# Editing a minibinder against ribosomal protein uL6

The target was large ribosomal subunit protein uL6 from Fervidobacterium nodosum.

Target sequence: MSRIAKKPIVLPTNVQLSITDSEIKVKGPKGELKLNNHPFVSIKVEGNEVWVTPNLEVAKRKADERKFKAMVGTYWRLIRNMVLGVTEGFKKELEIVGVGYRAQLQGNKLIMNLGYAHQVEFDVPADVKVEVPAPNKIIVSGIDKQRVGQVAADIRKWREPNPYSGKGIKYVDEVLKLKEGKKA

Starting binder sequence: SAEAEDRLKRILFLVRFEDSDDDEDDDDGGGLSPSEIDFVAKIVVEQMLPVSAAELEEVIAEFERELGGVKDQALFHKVRDSLRALKAQKQ

Folding the sequences together gives this model.
Amino acid sequence: MSRIAKKPIVLPTNVQLSITDSEIKVKGPKGELKLNNHPFVSIKVEGNEVWVTPNLEVAKRKADERKFKAMVGTYWRLIRNMVLGVTEGFKKELEIVGVGYRAQLQGNKLIMNLGYAHQVEFDVPADVKVEVPAPNKIIVSGIDKQRVGQVAADIRKWREPNPYSGKGIKYVDEVLKLKEGKKA
Amino acid sequence: SAEAEDRLKRILFLVRFEDSDDDEDDDDGGGLSPSEIDFVAKIVVEQMLPVSAAELEEVIAEFERELGGVKDQALFHKVRDSLRALKAQKQ
Repeated sequence: MSRIAKKPIVLPTNVQLSITDSEIKVKGPKGELKLNNHPFVSIKVEGNEVWVTPNLEVAKRKADERKFKAMVGTYWRLIRNMVLGVTEGFKKELEIVGVGYRAQLQGNKLIMNLGYAHQVEFDVPADVKVEVPAPNKIIVSGIDKQRVGQVAADIRKWREPNPYSGKGIKYVDEVLKLKEGKKA
Repeated sequence: SAEAEDRLKRILFLVRFEDSDDDEDDDDGGGLSPSEIDFVAKIVVEQMLPVSAAELEEVIAEFERELGGVKDQALFHKVRDSLRALKAQKQ
């Protein structure tokens, strides 16, 4: 990429973006997210468009170009994800594969039978929502993309898919490449 | 002047930044859209607003020398023409 995230981020009418010297705040129908500002990045709102550019007060030397490209690109993606999160939200779907493997919610705990001697109890963090629409399905949702991804990964980690049988917890869109134990 | 040179460094950085082709994250490839070019030119004009017409003449000459070979000729021409228009307004 020879340019910053070159497309402006288009703000929906139900999203408010406010910028101070120290933070960027994005407020929408589903909630509010904050991001610390960075000295390399300039964020400007023109109409309903958000432009993420290098901060020209500090970006004068050609030698610094790579550092500014990295930070500008990172902030473009973070702000875009905050806008999407406070409007649509993010979710990850997990599937439990295996006879006797299942999940249920008890209050704020995800209880899983995964073939261990004991049930696994997973405390649901306050910043995401976990649903169990069927005993073999878990949905993690929320406005913060990183948090949704992390919680889904933490749940999956309790029993990752077996490379031979495919038993375990997988992402719904994960394509398992199973090994063959006996074929020549 | 020192101020004019500092502002010239800022617009050179911006134009080179937008013309650079060494970043793997950009799926779009290709050149800048007309709206992106207009936005860059707007920033350039804003940077040079305090600069006198005489100093702008020197800035434009230096800009052409430093960036006459940029890959995105539409960007180069739009920025150059915007600087020339600003100089004409100050005269």

All structures and outcomes were computed predictions, with nothing measured in a laboratory.

## The two helices and their connecting loop

The first trial changed the binder's phenylalanine 13 to tyrosine and leucine 32 to glutamine, and binding was predicted to be far looser than at the start. Phe13, in the first helix, had nestled among the target's Pro54, Ala59, Lys60, Arg61, Glu65 and Phe68, while Leu32, in the loop, had only grazed target Arg3. The variant could not be placed reliably. Burying a hydroxyl may have been costly, but neither edit was tested alone. The starting sequence remained the working design.

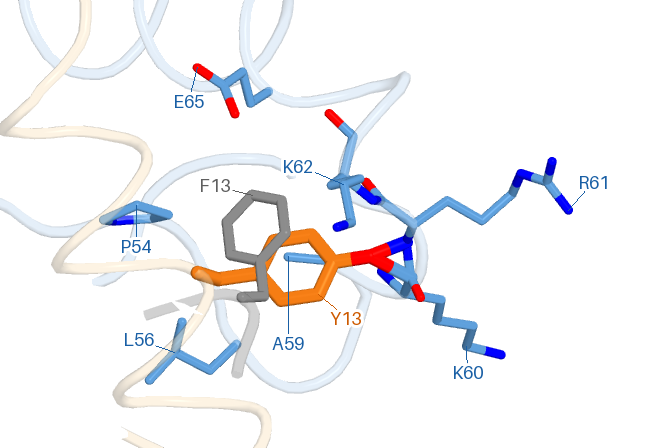
Phenylalanine 13 (old side chain, gray) to tyrosine (new, orange), with target residues in blue, including Pro54, Ala59 and Glu65. These views use one predicted model apiece and draw its polar contacts as dashes; the description keeps to bonds found in a majority of the models.

For serine 35 to lysine, in the second helix, predicted affinity was essentially unaltered. Serine had brushed target Trp51, whereas lysine lay against it and formed a salt bridge with target Glu49. The binder also shifted its pose, and the edit was not kept.

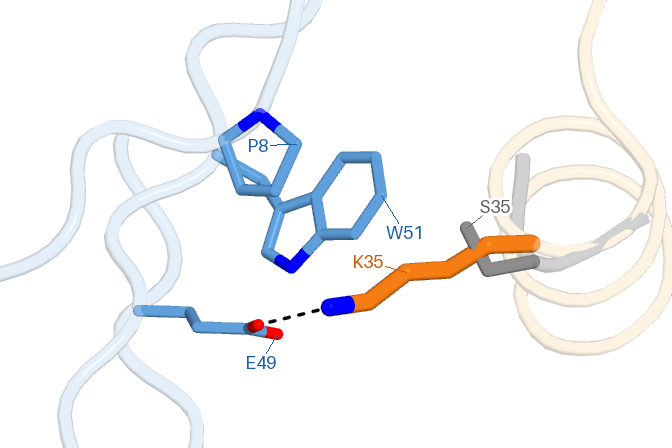
Serine 35 to lysine, with target Pro8, Glu49 and Trp51.

Changing serine 20 to glutamate, in the loop, was predicted to hinder binding. Ser20 had hydrogen-bonded to the target's Glu65 and Lys69. A longer, acidic side chain may have fitted poorly there, though no dependable pose emerged to show it. Serine stayed.

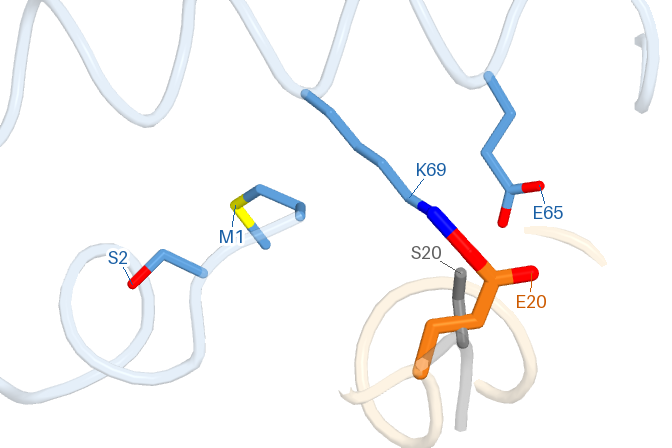
Serine 20 to glutamate, with target Met1, Ser2, Glu65 and Lys69.

## Around the target's Trp51 and amino terminus

Together, glutamate 18 to asparagine and phenylalanine 39 to histidine greatly boosted modelled binding. In the first helix, Glu18 had scarcely reached target Lys6, while Asn18 made a backbone hydrogen bond to it, and binder Leu32 now rested on it too. In the second helix, Phe39 had pressed against target Glu46 and Trp51, while His39 kept only the tryptophan. Removing a nonpolar ring from beside a carboxylate may have helped. Both edits entered the working design.

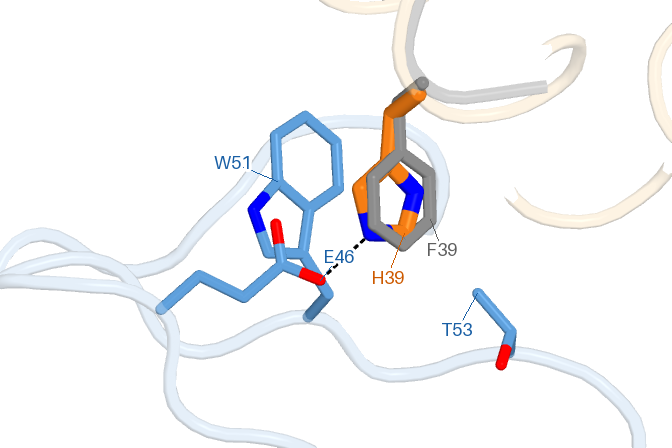
Phenylalanine 39 to histidine, with target Glu46, Trp51 and Thr53.

Aspartate 28 to glycine, paired with histidine 39 to phenylalanine, was a predicted setback and was discarded. Loop position 28 traded a faint contact with target Arg3 for one with target Lys7. Phe39 covered the target's Glu46 and Thr53 as well as Trp51, but binder Leu14 and Leu32 came off target Pro54 and Lys6, respectively. Broader contact at one position thus came with losses elsewhere.

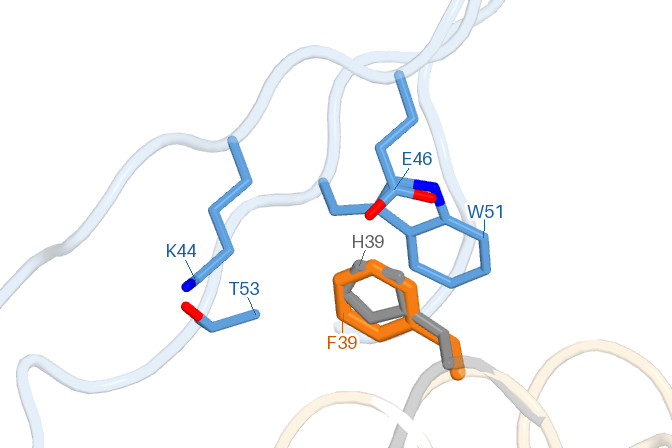
Histidine 39 to phenylalanine, with target Lys44, Glu46, Trp51 and Thr53.

With aspartate 19 to tyrosine and histidine 39 to glutamine, computed binding weakened sharply. Position 19, in the first helix, only skimmed target Lys6 before and after. Gln39 stayed on target Trp51 and added a hydrogen bond to Glu46, yet the binder's Phe13, Leu14 and Leu32 each lost some packing. Histidine's compact, polar ring may suit this site better than a flexible amide, although Tyr19 could also have been responsible. Neither edit was kept.

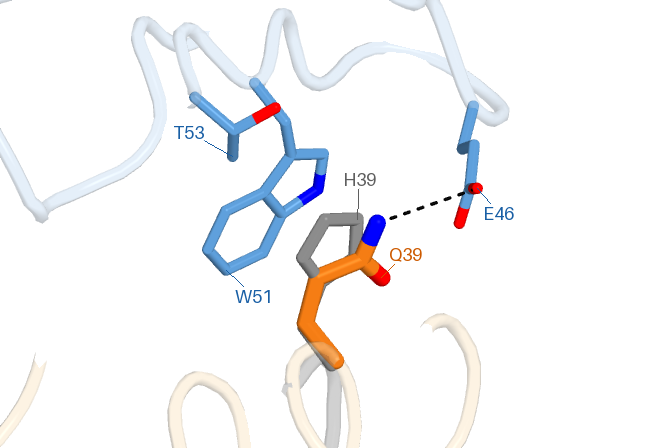
Histidine 39 to glutamine, with target Glu46, Trp51 and Thr53.

Aspartate 28 to glycine alone left predicted binding on par with the working design and was not adopted. Asp28 had hardly met target Arg3, and glycine found no lasting partner. This pointed to phenylalanine 39 as the likely cause of the earlier setback involving Gly28.

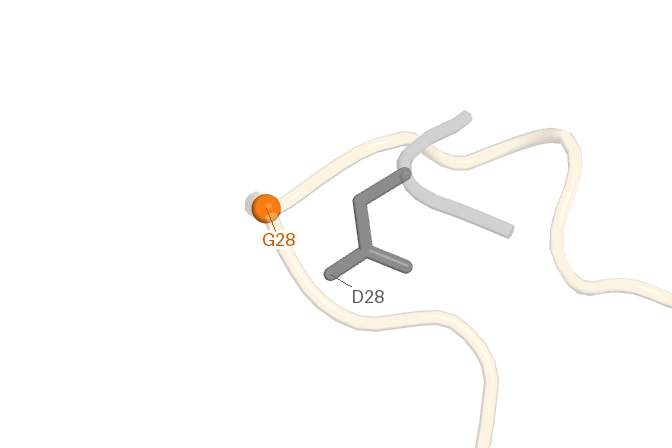
Aspartate 28 to glycine, with the old binder overlaid on the new pose and no target residue near enough to draw.

## The first helix and its surroundings

For asparagine 18 to tyrosine, predicted affinity was slightly improved. Tyr18 preserved the backbone hydrogen bond to target Lys6 and also packed against that residue. An aromatic ring can lie along the hydrocarbon stem of a lysine, which may explain the small gain. Tyr18 joined the working design.

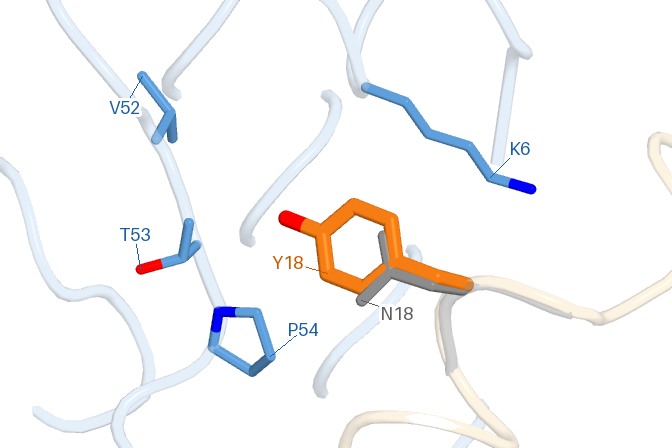
Asparagine 18 to tyrosine, with target Lys6, Val52, Thr53 and Pro54.

Phenylalanine 13 to arginine was predicted to hinder binding severely and was dropped. Arg13 lay against the target's Ala59 and Lys60 and hydrogen-bonded to their backbone, but gave up the ring's contacts with target Pro54, Glu65 and Phe68. The binder's Leu14 and Phe17 lost packing too. New polar bonds apparently could not repay the disruption of a hydrophobic cluster.

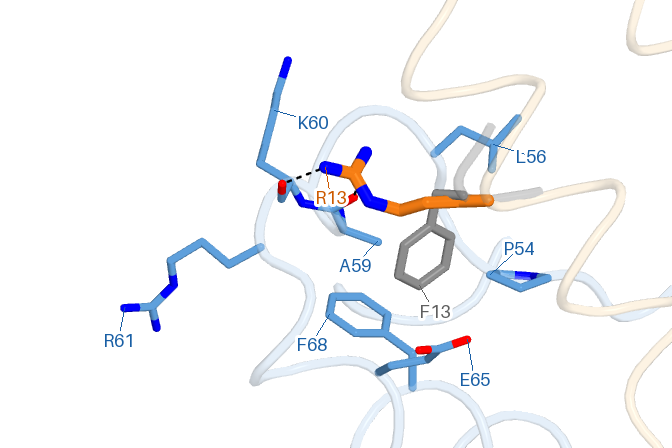
Phenylalanine 13 to arginine, with target residues including Pro54, Ala59, Lys60 and Phe68.

In the loop, glutamate 24 to threonine with leucine 32 to aspartate reduced modelled binding. Glu24 had lacked a stable partner, and Thr24 hydrogen-bonded to target Ser2. Asp32 exchanged leucine's packing on target Lys6 for a salt bridge with target Arg3. Elsewhere, binder Asp6 lost its salt bridge to target Lys60, and binder Ser20 its hydrogen bond to target Lys69. The losses may have outweighed the gains, but neither edit could be singled out, and both were set aside.

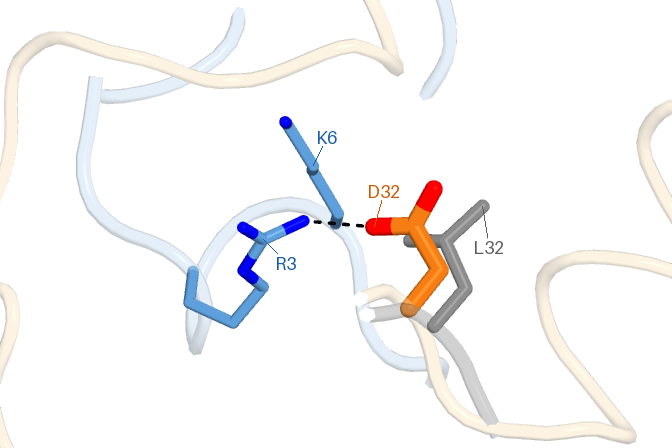
Leucine 32 to aspartate, with target Arg3 and Lys6.

## Beside the target's Glu49 and Lys69

Serine 35 to lysine, now tried alongside Tyr18 and His39, was a slight predicted improvement and was carried forward. Lysine again replaced a glancing contact with packing on target Trp51 and a salt bridge to Glu49, while binder Glu36 gained contact with target Lys6. The same lysine contacts had brought no benefit earlier, so their value probably depended on the surrounding interface.

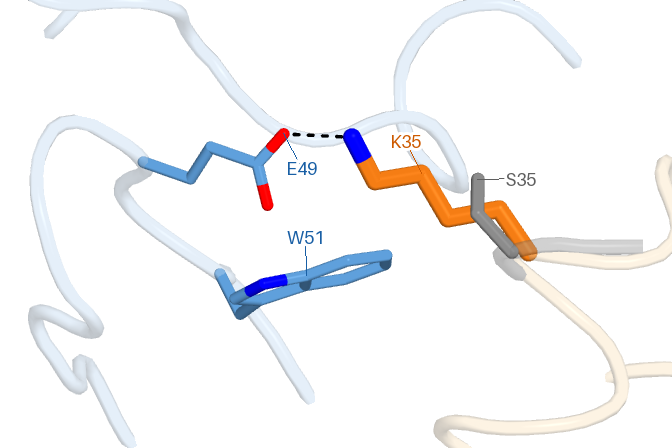
Serine 35 to lysine, with target Glu49 and Trp51.

With serine 20 to aspartate, expected binding held steady, and serine was retained. Asp20 kept the backbone hydrogen bond to target Lys6 and turned the hydrogen bond with target Lys69 into a salt bridge, but sat close to the target's negatively charged Glu65. Attraction and repulsion may have cancelled. Glutamate's poorer showing here could have reflected its extra length or the earlier design it was tried in.

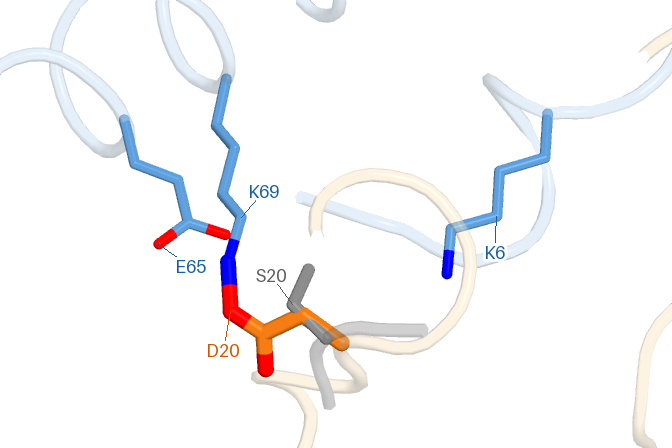
Serine 20 to aspartate, with target Lys6, Glu65 and Lys69.

## Along the first helix and the acidic loop

Arginine 16 to asparagine with phenylalanine 17 to glutamine made predicted binding far looser than in the working design. Asn16 removed a positive charge from beside target Lys62, in principle a relief. Phe17, however, had fitted against the target's Met1, Pro54, Phe68, Lys69 and Val72. Gln17 kept only Pro54 from that packing, while hydrogen-bonding to the target backbone at Met1 and Glu65. Losing the ring was the likelier cause, though it was not isolated. Both edits were rejected.

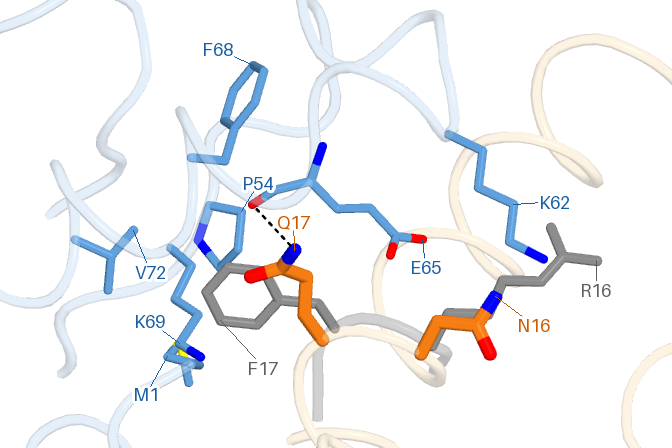
Arginine 16 to asparagine and phenylalanine 17 to glutamine, with target residues including Pro54, Lys62, Phe68 and Val72.

For aspartate 25 to phenylalanine, computed affinity was about unchanged. Asp25 had lightly touched the target's Ser2 and Ile4, and the new ring made no persistent contact, so it presumably had no surface to bury itself against. The edit was left out.

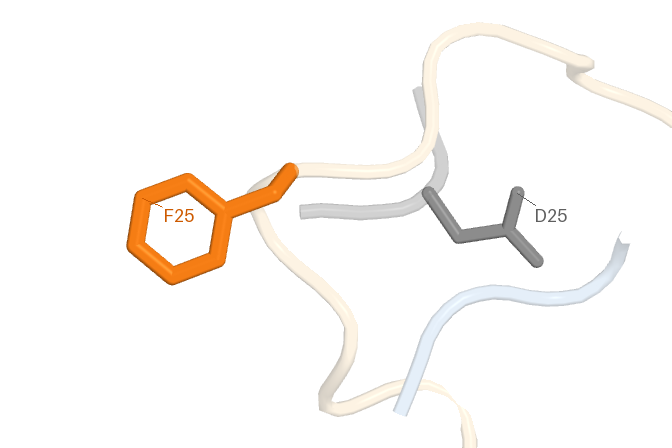
Aspartate 25 to phenylalanine, with the old binder overlaid on the new pose and no target residue near enough to draw.

Arginine 10 to aspartate, in the first helix, was predicted to hinder binding greatly. Arg10 had stretched across the target's Leu56 and Glu57, despite the like charge of nearby Lys60. Asp10 touched target Leu56 and Lys60 but no longer Glu57, and binder Lys9 now sat near the like-charged target Lys62. Arginine's reach and its charge beside Glu57 may have mattered more than the apparent repulsion. It stayed.

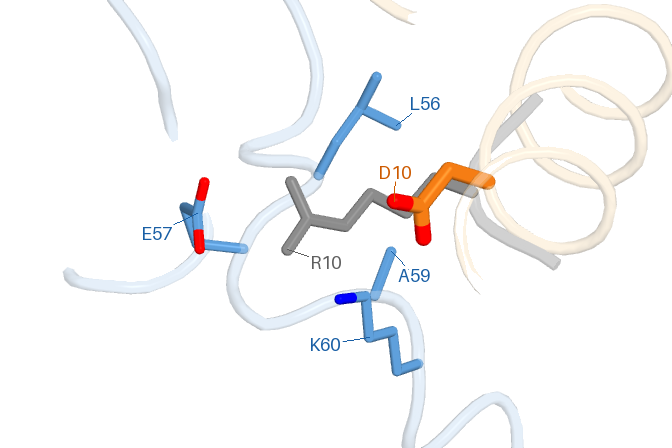
Arginine 10 to aspartate, with target Leu56, Glu57, Ala59 and Lys60.

## The whole interface

The best design carried glutamate 18 to tyrosine, serine 35 to lysine and phenylalanine 39 to histidine. Its interface was modelled with confidence, and its predicted binding was far better than at the start.

Final binder sequence: SAEAEDRLKRILFLVRFYDSDDDEDDDDGGGLSPKEIDHVAKIVVEQMLPVSAAELEEVIAEFERELGGVKDQALFHKVRDSLRALKAQKQ

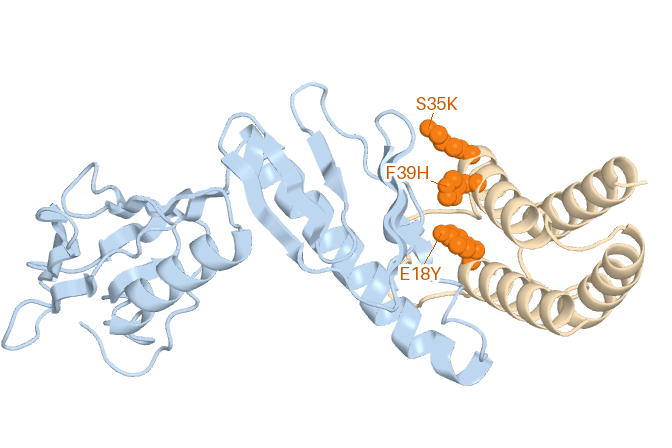
The final complex, with the target pale blue, the binder pale orange and side chains that differ from the start as orange spheres.

The predictions favored a binder anchored by Phe13 and Phe17 on the hydrophobic patch around target Pro54 and Phe68, supported by the binder's Leu14 and long Arg10. At target Lys6, they favored a backbone hydrogen bond and ring packing from Tyr18, with nonpolar Leu32 alongside. At target Trp51, they preferred histidine at binder position 39 and, modestly, a lysine at 35 that reached target Glu49. Binder position 20 accepted short polar side chains, while loop positions 25 and 28 tolerated the edits tried.

The changes to avoid, by these predictions, were arginine at 13, aspartate at 10, glutamate at 20 and, more broadly, trading established nonpolar packing for new hydrogen bonds or salt bridges.